Binder rounds against the MqsA family antitoxin

The target is a type II toxin-antitoxin system MqsA family antitoxin from Pseudomonadota; the sequence used may be a single domain of it.

Target sequence: MKCPVCGAADLVHDTRDVPYAYKGETILIKHVTGEFCSSCSESVLDLAESDRVMKEMREFSKRVGAPRQL
Starting binder, a 94-residue minibinder: SREREEAREILARFFREVEEELGMDEDERQYFSIGGGNAALNMLRRGYSLDSIREGMREAFLEAFEMFGRPDPEELAERVVEKFDRYLEEIRRR

Computed backbone of the complex, before any changes:
């Protein structure tokens, strides 16, 4: 499957730790399984994995950026 | 499969255009790409209706814009979703 962003490289199925930064703080999101572009760093995750990764990013961002509480 | 690859390319153009128009930094772009881009692509793969994808994307845009402190995030999300409609129409034609 070709990378949808660059079109030049195939996606590679892999499991990697993905760094995420928010307001100067960094977390390492562990064991992200998905399709990764070998050329442009884009990733394609299935629904369950993207939901898990998004939750981790959201929870981290809220912790770093509190005071947006509702 | 080839039709699904074309849909992925169309979605990638949409997300890149939004990232450029709004001047997203790398942190916001990463969140937007994973939260929005992968969700839309997976909903397409699973046969969700375009209307359902549109509504899911609106909610994701709103949350991201609020998290990253965009002014008027609800209005911004509506504007971005209107842009998304053009890309959904392109996908539907294929």
């Amino acid at each position: 499957m070709k990378c949808p962003v660059c079109g030049a490289a195939d996606l590679v199925h892999d499991t990697r730790d993905v760094p995420y930064a928010y307001k100067g703080e960094t977390i390492l999101i562990k064991h992200v399984t998905g399709e990764f572009c070998s050329s442009c760093s884009e990733s394609v995750l299935d629904l369950a994995e993207s939901d898990r990764v998004m939750k981790e990013m959201r929870e981290f961002s809220k912790r770093v950026g509190a005071p947006r509480q509702l | 499969s080839r039709e699904r690859e074309e849909a992925r390319e169309i979605l990638a153009r949409f997300f890149r255009e939004v990232e450029e128009e709004l001047g997203m930094d790398e942190d916001e772009r990463q969140y937007f790409s994973i939260g929005g881009g992968n969700a839309a692509l997976n909903m397409l793969r699973r046969g969700y209706s375009l209307d359902s994808i549109r509504e899911g994307m609106r909610e994701a845009f709103l949350e991201a814009f609020e998290m990253f402190g965009r002014p008027d995030p609800e209005e911004l999300a509506e504007r971005v979703v209107e842009k998304f409609d053009r890309y959904l129409e392109e996908i539907r034609r294929r």

Nothing here was measured at the bench: the structures and the binding outcomes alike are computer predictions.

1. Round 1 tested Y31F in helix 2 of the starting binder. Introducing Y31F was predicted to leave the binder's affinity for the target about unchanged, so the mutation was not kept. It removed a hydroxyl and left the aromatic ring. Neither version was placed on the target with confidence, so there were no trustworthy contacts with which to explain the result.

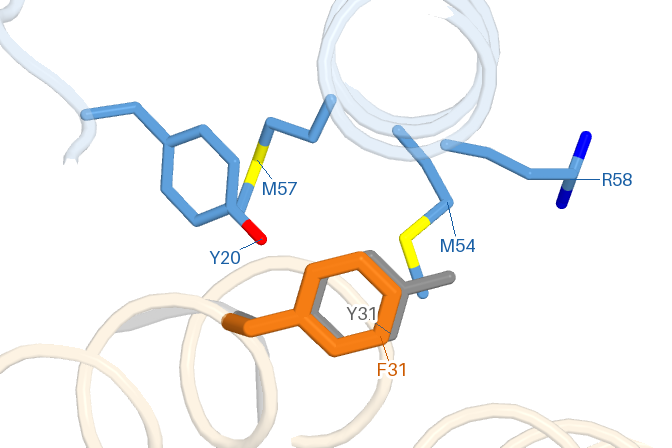
Close-up of Y31F, with the old side chain in gray, the new one in orange and target residues Y20, M54, M57 and R58 in blue. These views use one predicted model apiece and draw its polar contacts as dashes; some don't hold up in repeat predictions, and the text doesn't count them.

2. Round 2 changed the binder by E9V, in helix 1. What followed for binding was, by prediction, no real net effect, and E9 stayed. The mutation swapped a negative charge for a small greasy side chain. Again neither version had a reliable placement, so the contacts could not say why the exchange made so little difference.

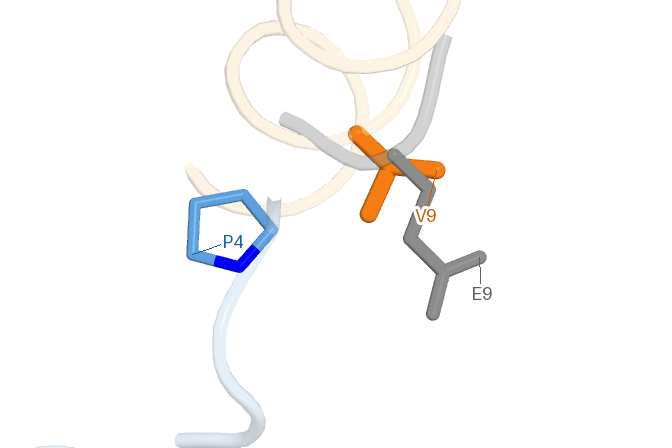
Close-up of E9V, with target residue P4.

3. Round 3 tested G37F in helix 2. Predicted binding strength for the G37F variant seemed higher than for the working design, and F37 was carried forward. The starting binder had no dependable pose to compare with, but in the new model F37 rested against the target's P4. Glycine has no side chain to offer, so the likely gain was a large hydrophobic surface beside a nonpolar loop residue.

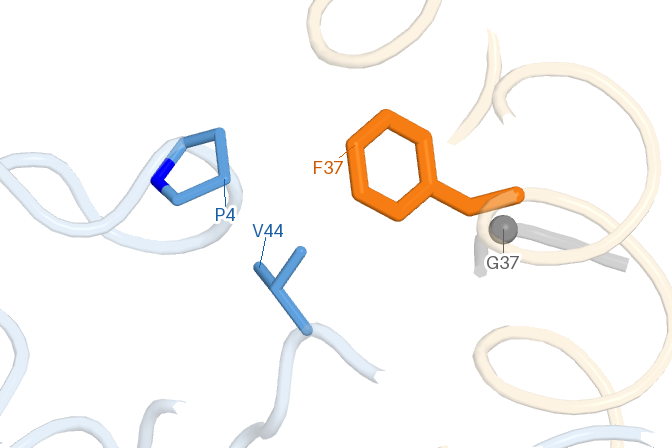
Close-up of G37F, with target residues P4 and V44.

4. Round 4 tested R8M in helix 1, on the design carrying F37. The R8M variant's engagement with the target likely intensified, according to the prediction, and M8 was kept. R8 had already lain against the target's M1; M8 held that contact and added P4. Nearby, the binder's A12 now met V5, and N42 formed a hydrogen bond with S50. An uncharged, flexible side chain probably suited this nonpolar end of the target better than arginine did.

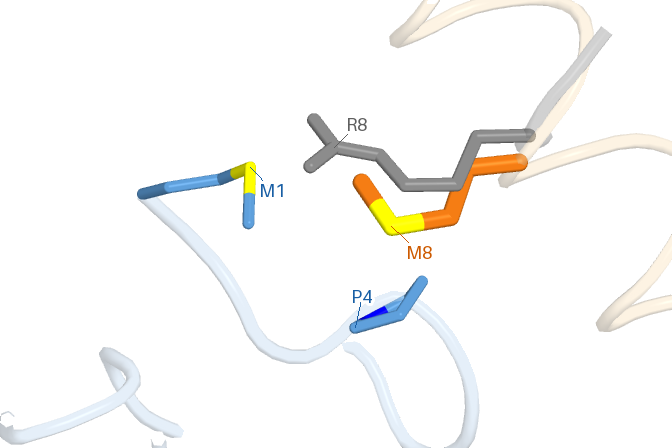
Close-up of R8M, with target residues M1 and P4.

5. Round 5 tested G36L in helix 2. Computationally, the binder carrying G36L bound favorably compared with the working design, and L36 was carried forward. G36 had made no lasting contact, whereas L36 packed against the target's M54. The binder's N38 also settled against V44 and L45. There were costs: I34 lost its contacts with V53 and M54, and N42 its hydrogen bond to S50. The new hydrophobic contact with M54 may have outweighed them.

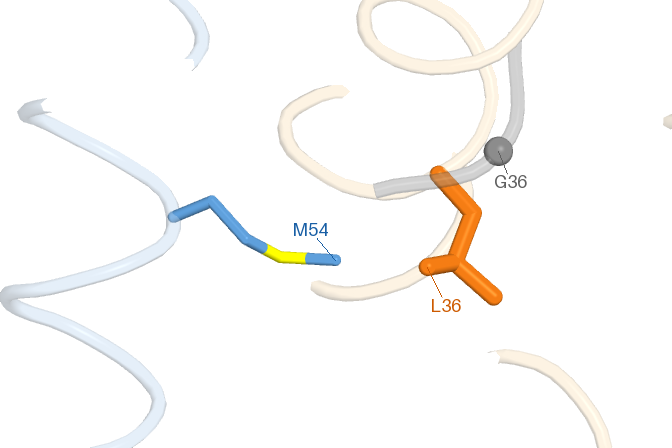
Close-up of G36L, with target residue M54.

6. Round 6 combined V18A in helix 1, G23R in a loop, and E26A and I34L in helix 2. Introducing the four together was predicted to increase the binder's affinity for the target, and all were kept. Binder positions 18, 23 and 26 had no steady contact with the target before or after. At position 34, isoleucine had only brushed several target residues, while leucine packed firmly on V53 and M57. That fits a hydrophobic patch, but the mutations were not tested separately, so the gain cannot be credited to I34L alone.

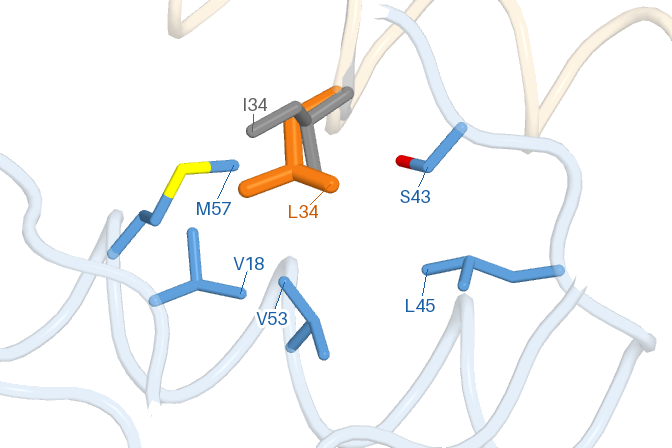
Close-up of I34L, with target residues V18, S43, L45, V53 and M57.

7. Round 7 changed the binder by P71A, in a loop. What followed for binding was predicted to be no net effect, and P71 stayed. Neither proline nor alanine met the target here, which fits the flat result. The model did show the binder's E63 forming a salt bridge with the target's K62, but this extra pairing of opposite charges brought no visible benefit.

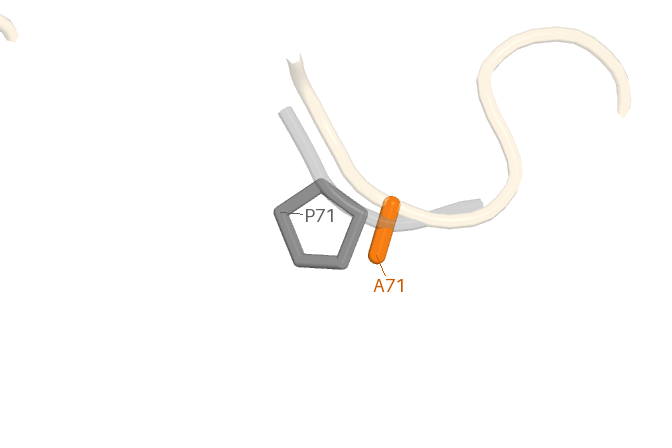
Close-up of P71A, where no target residue is close enough to be drawn.

8. Round 8 tested F84Y in helix 4. Predicted binding strength for the F84Y variant seemed far lower than for the working design, so F84 was retained. Neither side chain touched the target. Elsewhere, M8 lost its contacts with M1 and P4, and E9 lost P4, while F37 gained V5, L41 gained V44 and R45 gained a hydrogen bond to the backbone of L45. Tyrosine's added hydroxyl may have disturbed the binder itself, but the contacts do not establish this.

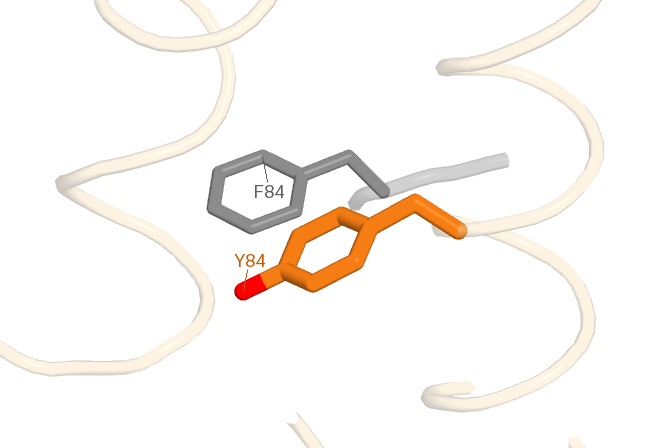
Close-up of F84Y, where no target residue is close enough to be drawn.

9. Round 9 combined A12I in helix 1, G35L and A39N in helix 2, and F68A in helix 3. The variant's engagement with the target likely faded sharply, and none of the four was kept. In the working design A12 lay against P4 and V5, G35 and A39 made only light contacts, and F68 packed on the target's Y22. The new model had no confident placement, so its contacts could not be read. Losing the aromatic ring of F68 may have contributed, but the other three changes cannot be cleared of blame.

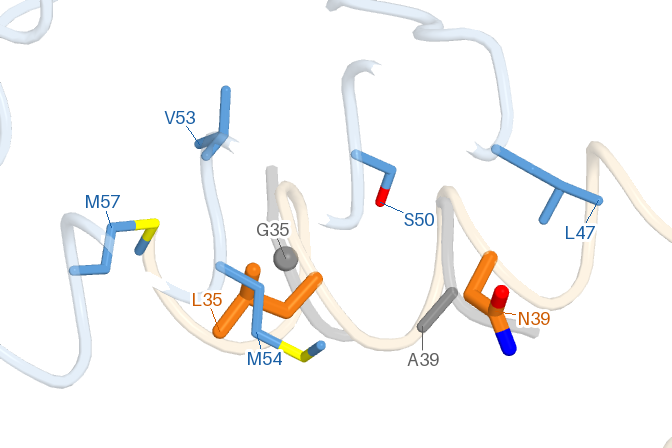
Close-up of G35L and A39N, with target residues L47, S50, V53, M54 and M57.

10. Round 10 combined R16E in helix 1, D27P and R45L in helix 2, and F68L in helix 3. Computationally, the binder carrying all four bound far less favorably than the working design, which stayed as it was. E16 packed on V5 but sat near the target's E42, and these like charges would be expected to repel. P27 moved from A21 to Y22, L45 lost the light contacts of R45, and L68 still met Y22. Y31 and L36 also lost contacts with Y20 and M54, while M67 traded Y22 for R58 and K62. No single mutation can be held responsible.

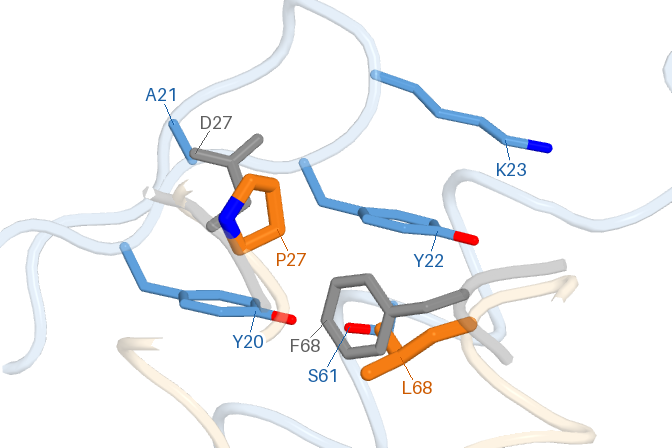
Close-up of D27P and F68L, with target residues Y20, A21, Y22, K23 and S61.

11. Round 11 tested D27L alone, in helix 2. Introducing D27L was predicted to decrease the binder's affinity for the target by a large margin, and D27 stayed. Both aspartate and leucine packed on A21, and the leucine model even gained a salt bridge between the binder's E63 and the target's K62. The listed contacts therefore do not explain the drop. What clearly changed was the loss of a charged, polar side chain, which may matter in ways the contacts do not show.

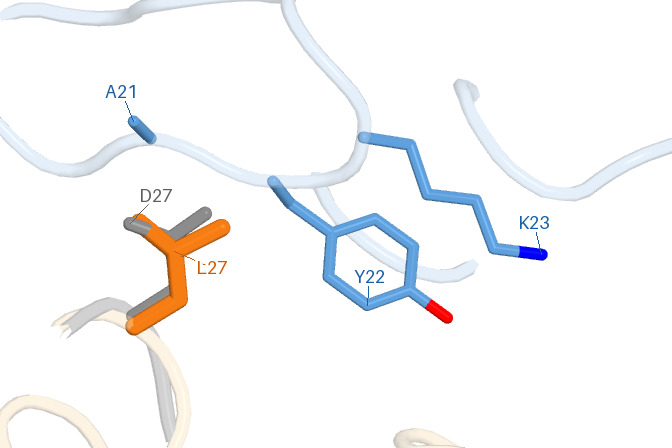
Close-up of D27L, with target residues A21, Y22 and K23.

12. Round 12 changed the binder by R16K, in helix 1. What followed for binding was predicted to be no net effect, and R16 was left in place. Both side chains only grazed the target's V5. Lysine keeps the positive charge of arginine, so a conservative swap at a lightly used position would be expected to change little.

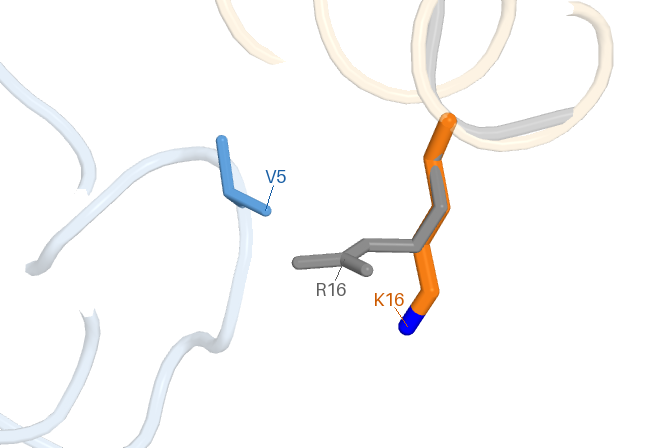
Close-up of R16K, with target residue V5.

13. Round 13 tested R92K in helix 4. Predicted binding strength for the R92K variant seemed level with that of the working design, and R92 stayed. Neither residue had a steady contact with the target, and the positive charge was preserved. With no interface role to disturb, the neutral result is unsurprising.

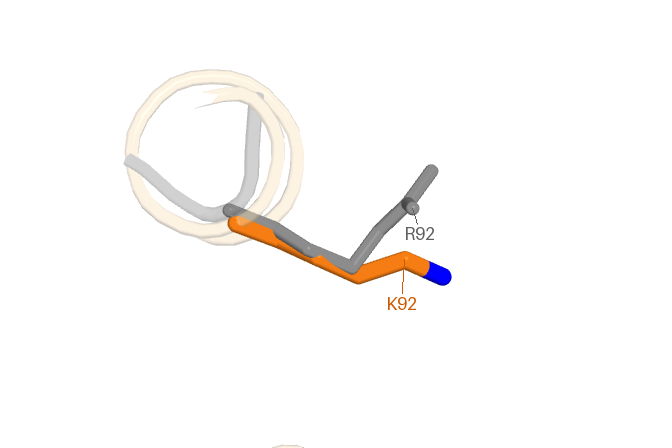
Close-up of R92K, where no target residue is close enough to be drawn.

14. Round 14 tested N42V in helix 2. The N42V variant's engagement with the target likely faded, and N42 was retained. The asparagine side chain had hydrogen-bonded to the backbone of L45 and L47 while packing on D46 and L47. V42 kept only the packing on L47. Valine's side chain cannot form hydrogen bonds, which probably accounts for much of the loss. New contacts from F37 to V5 and L41 to V44, and a hydrogen bond from R45 to the backbone of L45, did not make up for it.

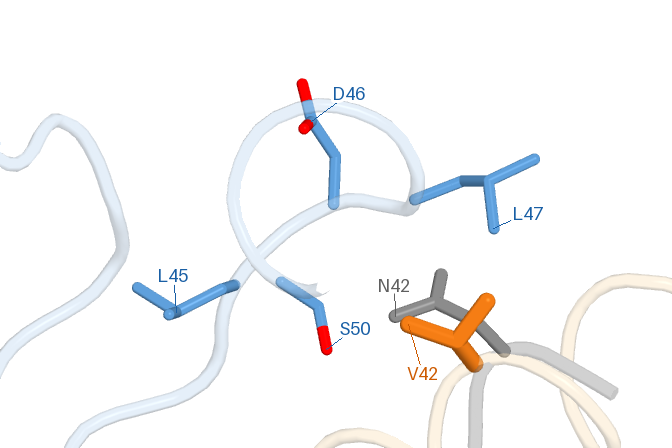
Close-up of N42V, with target residues L45, D46, L47 and S50.

15. Round 15 tested E5Q in helix 1. Computationally, the binder carrying E5Q bound comparably to the working design, so E5 was left alone. E5 had packed on the target's M1; Q5 instead hydrogen-bonded to the backbone of K2. One modest contact replaced another, and the negative charge appears not to have been essential.

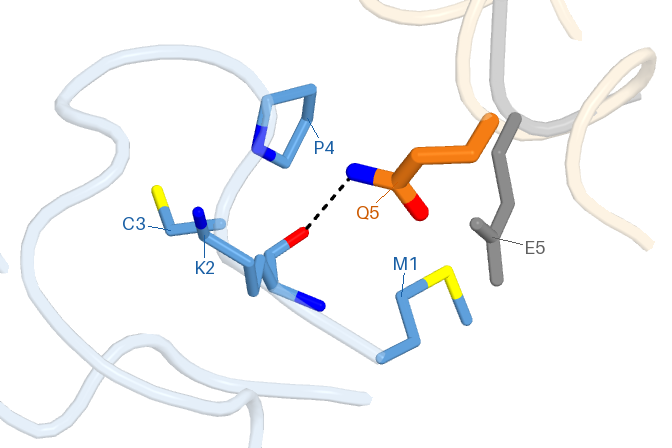
Close-up of E5Q, with target residues M1, K2, C3 and P4.

16. Round 16 tested E9R in helix 1. Introducing E9R was predicted to leave the binder's affinity for the target about unchanged, and E9 stayed. Both side chains packed on P4, even though the charge had reversed. P4 is uncharged, so it offers no obvious reason to prefer either sign.

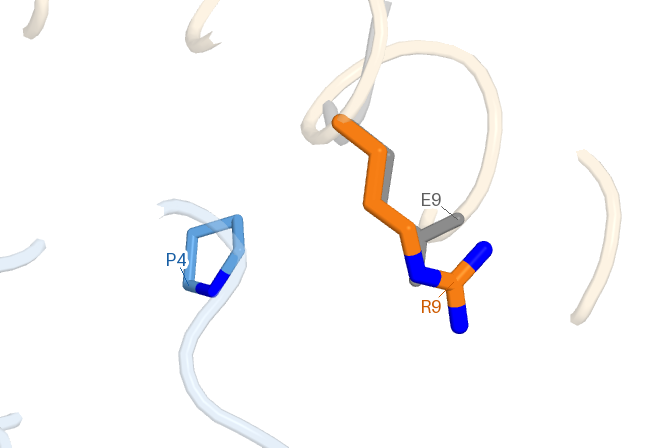
Close-up of E9R, with target residue P4.

17. Round 17 changed the binder by E5D, in helix 1. What followed for binding was again predicted to be no net effect, and the mutation was not adopted. Aspartate has the same charge as glutamate but a shorter side chain, and its contact with M1 became slight. Weakening that contact apparently cost little.

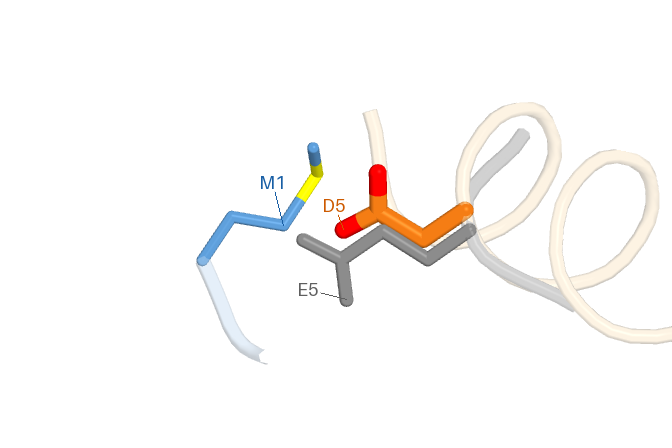
Close-up of E5D, with target residue M1.

18. Round 18 combined D27A, L34G, N38Q and R45K, all in helix 2. Predicted binding strength for this variant seemed lower than for the working design, and none of the four was kept. G34 only grazed V53 and M57, where L34 had packed; glycine lacks the side chain to fill that space. Q38 kept the hydrogen bonds of N38 to the backbone of S43 and L45 and also reached S50, K45 behaved like R45, and A27 shifted from A21 to Y20 and Y22. The loss at position 34 is a plausible contributor, not a proven cause.

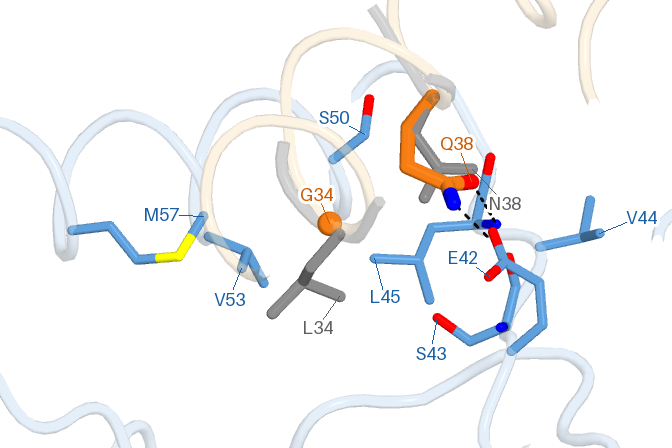
Close-up of N38Q and L34G, with target residues E42, S43, V44, L45, S50, V53 and M57.

The best design overall was the one set in round 6, carrying R8M, V18A, G23R, E26A, I34L, G36L and G37F. It was predicted to bind far better than the starting binder.

Final binder: SREREEAMEILARFFREAEEELRMDADERQYFSLGLFNAALNMLRRGYSLDSIREGMREAFLEAFEMFGRPDPEELAERVVEKFDRYLEEIRRR

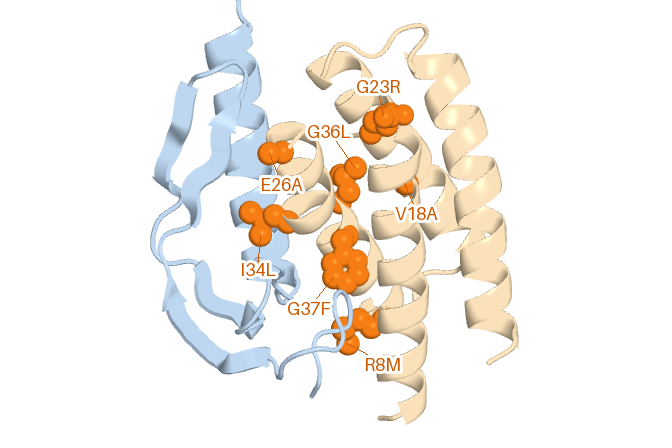
The whole final complex, with the target in pale blue, the binder in pale orange and the side chains that differ from the start as orange spheres.

What this target wants from a binder

The predictions favor a helix 2 that combines greasy and polar side chains. L34 and L36 meet the target's hydrophobic V53, M54 and M57, and Y31 adds an aromatic surface there. N38 and N42 hydrogen-bond to the backbone of the loop around S43 to L47, and Q30 to that of P19. N42 is the best-supported of these, since valine alone weakened predicted binding; glutamine at 38 was tried only in a mixed set.

In helix 1, M8 suits the nonpolar M1, P4 and V44, while positions 5 and 9 tolerated several side chains. G37F helped when introduced, although F37 has no steady target contact in the final model. In helix 3, F68 packs on Y22 and is best left aromatic, though its replacements were tested only in combinations. E63 pairs with the positive R58.

The predictions advise against leucine at 27 and tyrosine at 84, for reasons the contacts leave open. They also suggest caution about glycine at 34 and a negative charge at 16, near E42, though both were tested only alongside other changes.